# Mutating a helical minibinder against a CHC2-type zinc finger protein

The target was a zinc finger CHC2-type domain-containing protein from Alphaproteobacteria, possibly just one domain of it: MTTDRFQTVSQFVQPLLFSLISRLLPSGRREGRYWVALNPTRADRKRGSFKVNLMTGAWRDYATGDGGGDVISLYAYVYGLKQSQALGLIEQQAGISNDR

The starting binder had 71 residues: DEEEEEEERELIEYLAKGVVEALYAAEDGNIKYAKKVKGAIEDFMKVASDEEKKILKPLLKLVEIIIKAAQ

Computed backbone of the complex, before any changes:
């Protein structure tokens, strides 16, 4: 039963991944299936080391080795949030929050 | 080449699936999701290839119709 929320989020969030990623990292650019951007959590001055997969939300900073497997972890990382907080934020941005 | 074409189709397919989900959500009284899908198509249009735009334009029109019909 604990998987219904994740399944719902995956179903409704996946079509919005490009929007969620590009709005989080507005100075990036599309390179195929990747969004390539500066890492906003550090003094990153060279675009090219921080990449987000636009199909999955998986991400990596190749300069530091930081990474994660989905857009929830990306939002948590960039905003400095707990995973549960990032999930709630993404639900609200996707228009699927159950808070109302 | 084949992988690049599959990537373009997969990104478009995610957006198209979003339009289908937006229709069902709007029928349940939630047009918020449809508006987010519209925004996502608009965002992707800014970086889409010419071939991708050929499919995105009718998808955008369809989601606009869904929103109008539900208001």
């Amino acid at each position: 039963m604990t998987t219904d929320r994740f399944q719902t989020v995956s179903q409704f969030v996946q079509p919005l991944l490009f929007s969620l990623i590009s709005r989080l990292l507005p100075s990036g650019r599309r390179e195929g299936r990747y969004w390539v951007a500066l890492n906003p959590t550090r003094a990153d001055r060279k675009r090219g080391s921080f990449k987000v997969n636009l199909m999955t939300g998986a991400w990596r900073d190749y300069a530091t080795g930081d990474g994660g497997g989905d857009v929830i972890s990306l939002y948590a990382y960039v905003y400095g949030l707990k995973q549960s907080q990032a999930l709630g934020l993404i639900e609200q941005q996707a228009g699927i929050s159950n808070d109302r | 080449d084949e992988e690049e074409e599959e990537e373009e189709r997969e990104l478009i397919e995610y957006l198209a699936k979003g339009v289908v989900e937006a229709l069902y959500a709007a029928e349940d009284g939630n047009i918020k999701y449809a508006k987010k899908v519209k925004g996502a198509i608009e965002d992707f249009m800014k970086v889409a290839s010419d071939e991708e735009k050929k499919i995105l334009k009718p998808l955008l029109k369809l989601v606009e119709i869904i929103i109008k019909a539900a208001q």

The site combined a hydrophobic stretch of the target (F12, P15, L16, F18) with polar Q11, Q14 and S19, arginines R23, R30 and R33, and loop residues including L54, M55, G95 and I96. The binder met it mainly with helices 1 and 2.

All structures and binding effects here were computed, and none was tested experimentally. Each design was made from, and compared with, the incumbent, meaning the best design so far.

## Design 1: V47D

Binder V47, in helix 2, lay against target F18 and R30 and hydrogen-bonded to R30 through its backbone. With V47D in place, the binder was predicted to bind far less readily, and it had no reliable modeled pose. Aspartate can pair with arginine, but putting a charge against F18 probably cost more than any such pairing could repay.

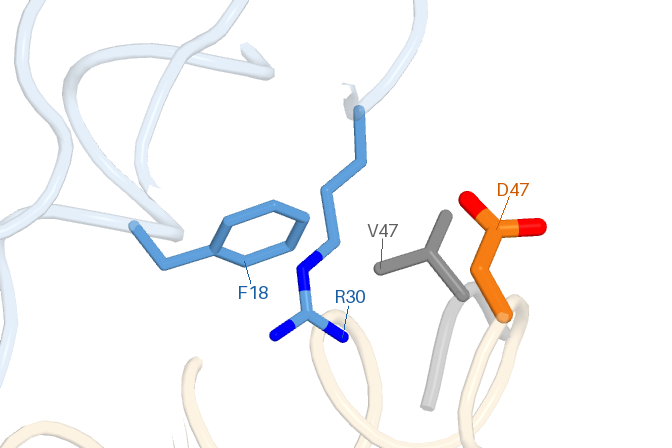
V47D laid onto the earlier pose, with the old side chain gray, the new one orange, and target F18 and R30 blue. These views use one predicted model apiece and draw its polar contacts as dashes; the discussion ignores those that don't recur across predictions.

## Design 2: E7L+E21Q

In binder helix 1, E7 formed a salt bridge with target R33, while E21 hydrogen-bonded to target Q11 and touched F12. Of the incumbent and this variant, neither was the better predicted binder, so the incumbent stayed. Binder L7 still rested against R33, and Q21 hydrogen-bonded to Q11, including its backbone. Neither negative charge appeared essential.

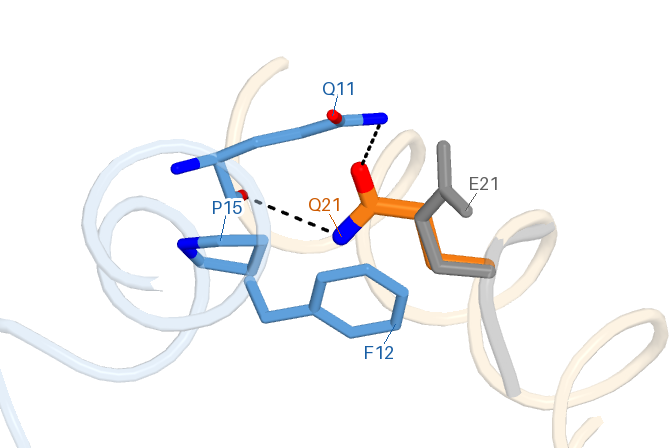
E21Q beside target Q11, F12 and P15.

## Design 3: Y33L+F44L

Both aromatics belonged to binder helix 2. Y33 contacted target F12, L16 and I96 and hydrogen-bonded to the F12 backbone, while F44 lay against target F18 and R30. With both turned to leucine, affinity was expected to fall sharply, and the binder could not be placed with confidence. Leucine may have been too small to replace the rings, though the loss could not be assigned to either mutation.

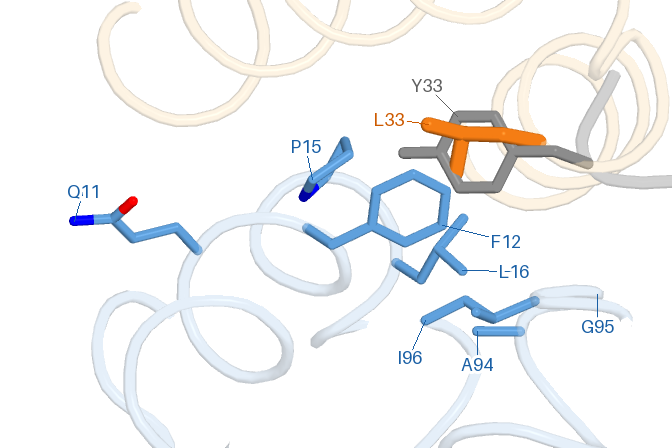
Y33L among target residues including F12, L16 and I96.

## Design 4: L15F+F44I

Binder L15, in helix 1, only grazed target P15, while F44 contacted target F18 and R30. Carrying L15F+F44I, the binder was predicted to bind much less readily, with no dependable pose. Both designs that removed the F44 ring fared badly, suggesting that it mattered, but each included another mutation that could have been responsible.

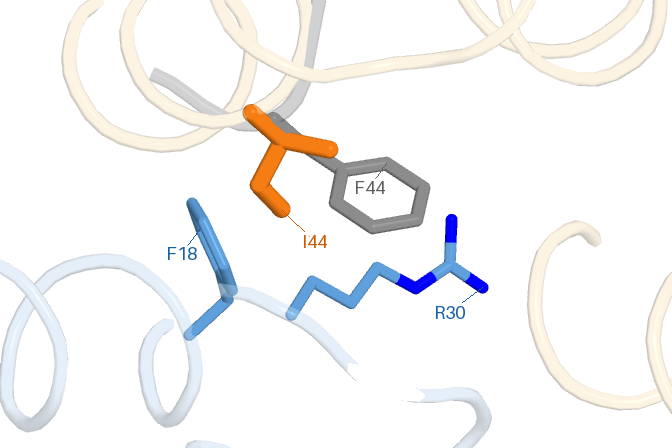
F44I laid onto the earlier pose, beside target F18 and R30.

## Design 5: N30V+V37I

Binder N30 sat in a loop at the edge of target G95, and V37, in helix 2, touched target L16. Of the two designs, the incumbent was by far the better predicted binder. The variant's placement was uncertain. Valine might have strained the loop, or isoleucine might have crowded L16, and the pairing left both possibilities open.

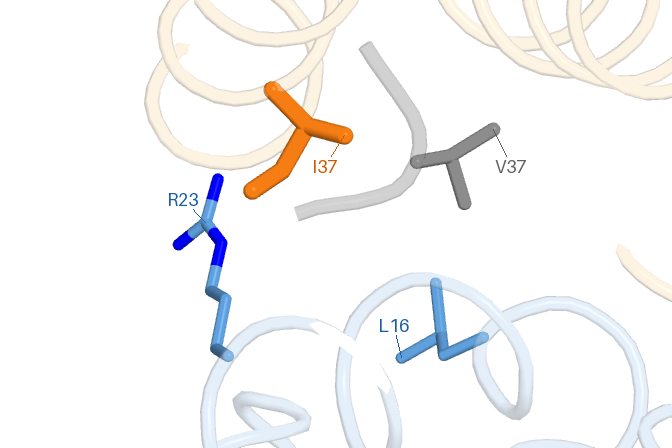
V37I laid onto the earlier pose, with target L16 and R23.

## Design 6: E10I+K17I

On binder helix 1, E10 rested against target M55 and K17 brushed target P15. With isoleucine at both positions, expected affinity dropped steeply. There was no trustworthy pose to explain why, but simply making this helix more hydrophobic had not helped.

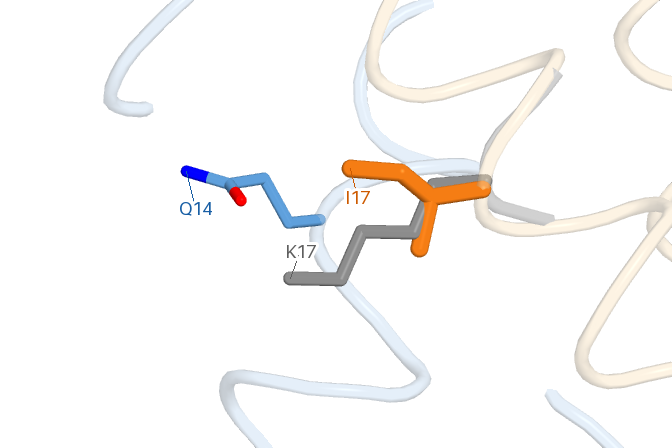
K17I laid onto the earlier pose, near target Q14.

## Design 7: E3W+E21D

Binder E3, early in helix 1, had no consistent target contact, whereas E21 engaged target Q11 and F12. With E3W+E21D, the binder was predicted to bind about as before, and the pair was not kept. W3 found no steady partner. The shorter D21 retained only F12, while binder K17 gained a hydrogen bond to the Q11 backbone, perhaps compensating.

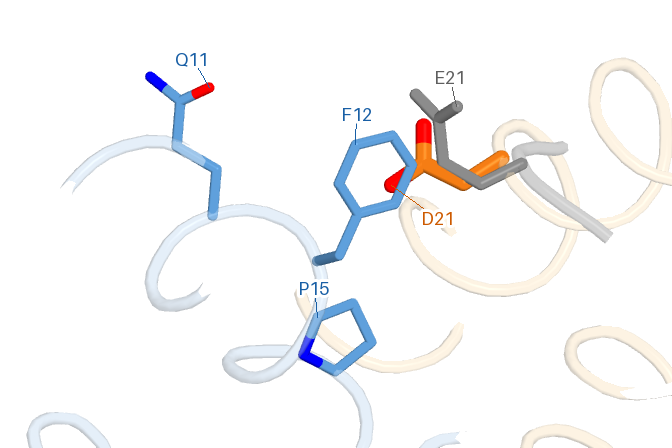
E21D beside target Q11, F12 and P15.

## Design 8: D43S

Binder D43, in helix 2, touched target F18, hydrogen-bonded to S19 and formed a salt bridge with R23. Between the incumbent and D43S, the prediction strongly favored the incumbent. The variant had no well-defined binding pose. Serine can hydrogen-bond, but it probably lacked the reach and charge to serve both S19 and R23.

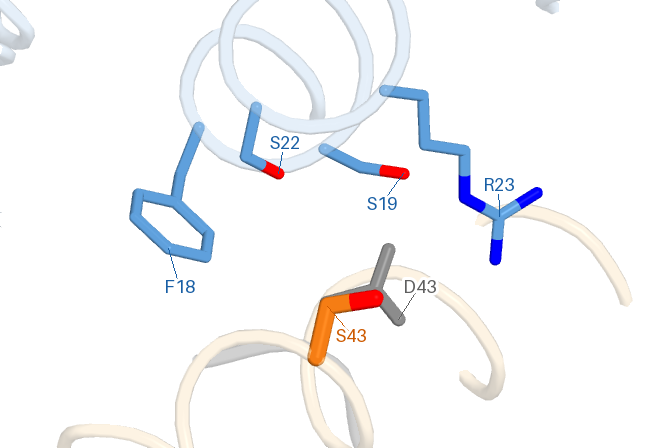
D43S laid onto the earlier pose, with target F18, S19, S22 and R23.

## Design 9: Y33F

This mutation removed only the hydroxyl of binder Y33, the residue that hydrogen-bonded to the target F12 backbone and contacted L16 and I96. Affinity was expected to decrease. F33 still touched F12 and L16, but the hydrogen bond and I96 contact disappeared. Binder E21 also lost target Q11, although binder K36 gained a hydrogen bond to the target Q93 backbone. The hydroxyl likely helped position the ring.

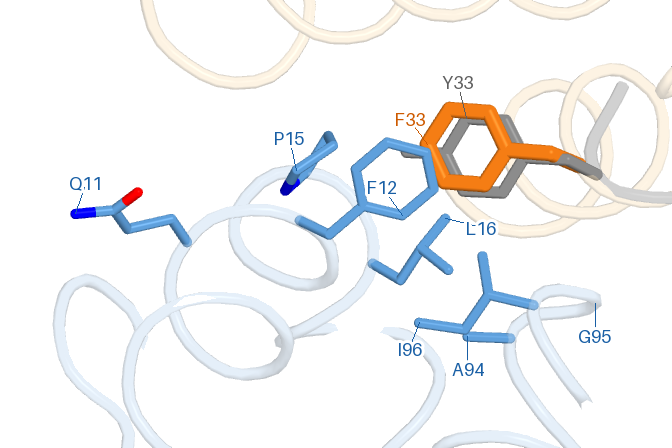
Y33F among target residues including F12, L16 and I96.

## Design 10: D43I

Isoleucine replaced binder D43, the partner of target F18, S19 and R23. The resulting binder was predicted to bind far less readily and could not be positioned reliably. A small polar residue and a hydrophobic one had now both fared poorly here, pointing to the carboxylate as the important feature.

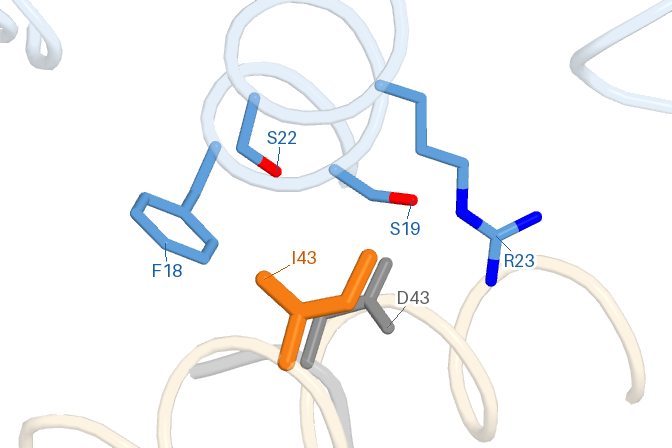
D43I laid onto the earlier pose, with target F18, S19, S22 and R23.

## Design 11: K36F

Binder K36, in helix 2, lay along target L16, Q93 and A94. Of the incumbent and K36F, the better predicted binder was the incumbent. F36 kept those partners and added target L20 and R23, so the contacts did not explain the decline. Touching more of the target did not guarantee a better design.

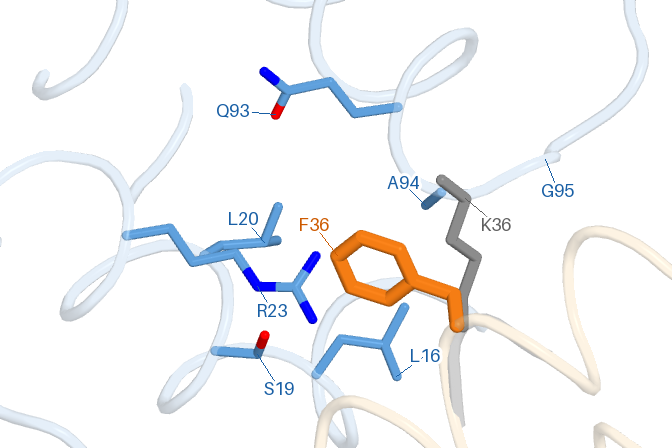
K36F with target residues including L16, L20, R23, Q93 and A94.

## Design 12: E21V

Binder E21 hydrogen-bonded to target Q11 and touched F12. With valine there, affinity was expected to stay roughly level, leaving the starting design as incumbent. V21 contacted only F12, suggesting that the Q11 hydrogen bond was dispensable in this background.

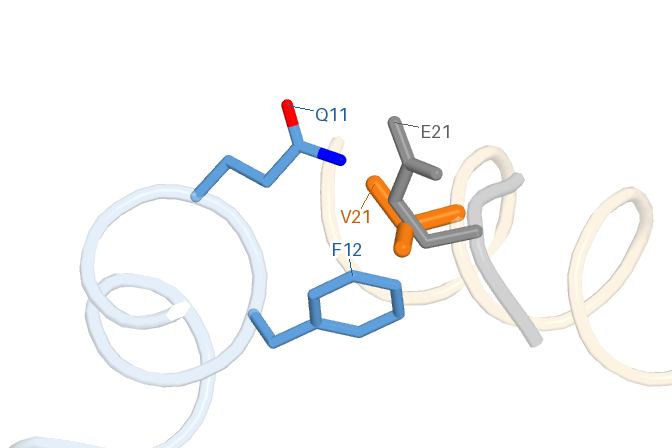
E21V beside target Q11 and F12.

## Design 13: G39R

Binder G39, in helix 2, made only glancing contact with target R23. With G39R, the binder was predicted to bind more readily, and it became the incumbent. R39 lay against R23 despite their like charges. Arginines can stack through their flat guanidinium groups, and replacing glycine often stabilizes a helix, so either effect might have outweighed the repulsion.

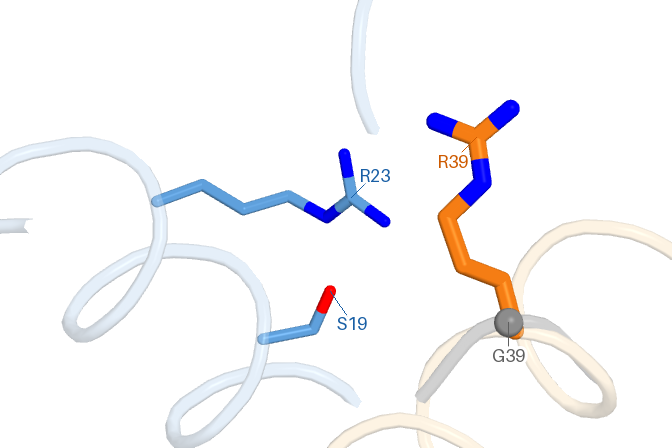
G39R beside target S19 and R23.

## Design 14: Y14S

In the G39R incumbent, binder Y14 in helix 1 rested against target Q14 and M55. Of the two designs, the Y14S variant was the better predicted binder, and it was carried forward. S14 gave up M55 and hydrogen-bonded to Q14. A small polar side chain may have fitted beside that glutamine more comfortably than a bulky ring.

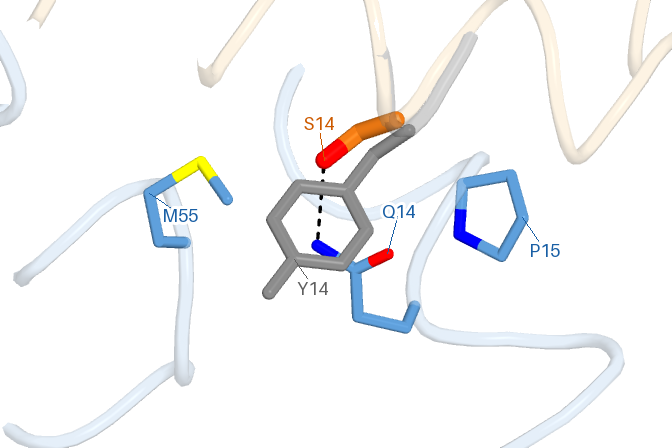
Y14S with target Q14, P15 and M55.

## Design 15: L11F+D28A

In binder helix 1, L11 touched target L54 and M55, while D28 had no regular target partner. With L11F+D28A, affinity was expected to increase, and both mutations joined the incumbent.

F11 kept L54 and M55 and also reached target R30 and R33, while A28 made no steady contact. Binder R39 gained a hydrogen bond to target S19, and binder E7 lost its contact and salt bridge with R33. An aromatic ring suits a patch of hydrophobic residues and arginines, making F11 a plausible contributor, but neither mutation was tried alone.

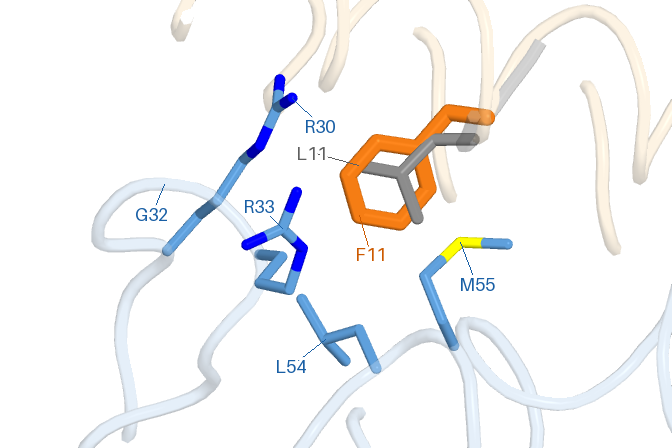
L11F among target R30, G32, R33, L54 and M55.

## Design 16: E21L

In the updated incumbent, binder E21 hydrogen-bonded to target Q11. Given E21L, the binder was predicted to bind far less readily. L21 scarcely reached Q11, and contacts changed along helix 1. Binder E7 traded target G32 for a salt bridge with R33, binder E10 lost target M55, and binder F11 lost target R30.

The helix may have shifted. Since valine had been tolerated earlier without the Q11 bond, leucine's shape or the changed background seemed a likelier cause than the missing bond alone.

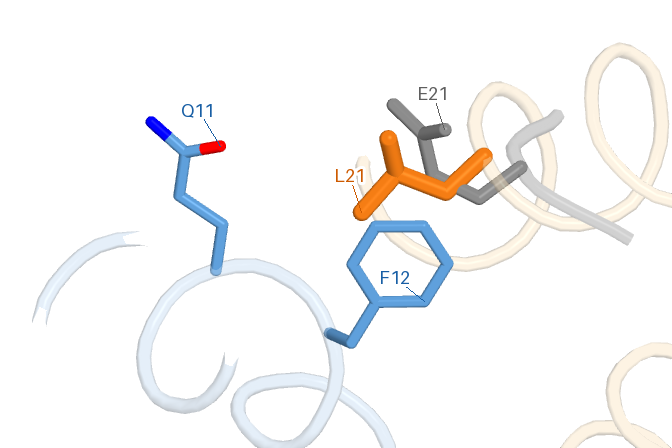
E21L beside target Q11 and F12.

## Design 17: N30S

The binder's loop residue N30 by now hydrogen-bonded to the target G95 backbone. Between the incumbent and N30S, the incumbent was the better predicted binder. S30 had no stable target contact, perhaps because serine was too short.

Helix 1 also changed partners. Binder E10 lost target R33 and M55, and binder E7 exchanged target G32 for R33. Binder S14 and L15 settled against target Q14 and P15, respectively, apparently without making up the loss.

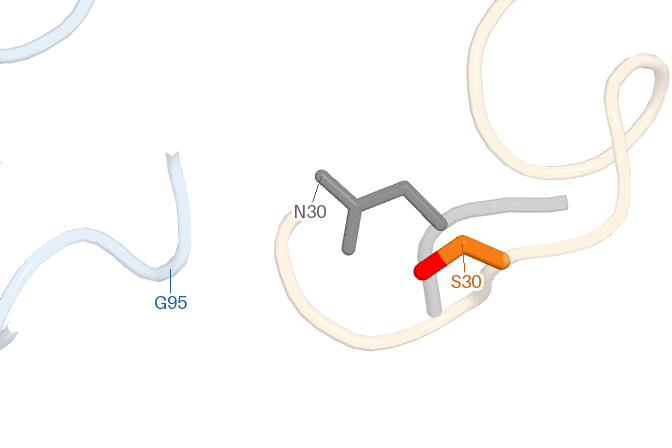
N30S near target G95.

## The best design: L11F+Y14S+D28A+G39R

The final incumbent was predicted to bind far better than the start, with a confidently modeled interface. Its sequence was: DEEEEEEEREFIESLAKGVVEALYAAEAGNIKYAKKVKRAIEDFMKVASDEEKKILKPLLKLVEIIIKAAQ

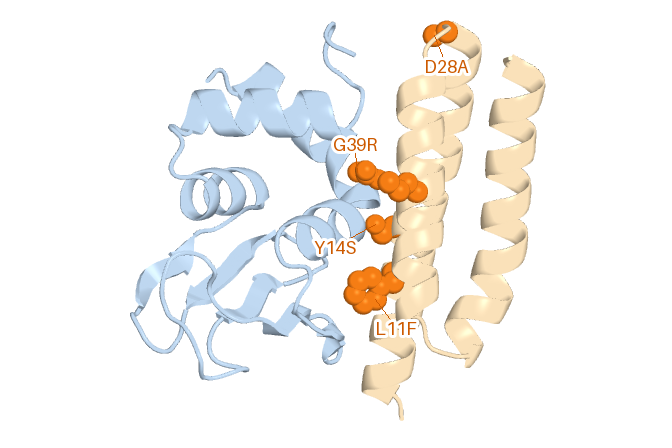
The final complex, with the target pale blue, the binder pale orange, and side chains that differ from the start as orange spheres.

## What this target wanted from a binder

On binder helix 2, the predictions favored aspartate at 43 for target S19 and R23, valine over aspartate at 47 beside target F18, and tyrosine at 33 for the target F12 backbone. They preferred lysine to phenylalanine at 36 and arginine to glycine at 39. Binder V37 and F44 looked worth keeping, though only paired mutations tested them. Binder A40 against target L16, and the salt bridge from binder E52 to target R30, persisted but were never varied.

On helix 1, the predictions favored a small polar serine at 14 facing target Q14 and, in combination with D28A, phenylalanine at 11 among target R30, R33, L54 and M55. In the binder's loop, they favored asparagine at 30 for the target G95 backbone.

The modeled results argued against removing the D43 carboxylate or Y33 hydroxyl, placing a negative charge at 47, or assuming that extra hydrophobic bulk would help. Binder position 21 tolerated several residues in the starting design but not leucine in the improved one, so glutamate remained the safest predicted choice there.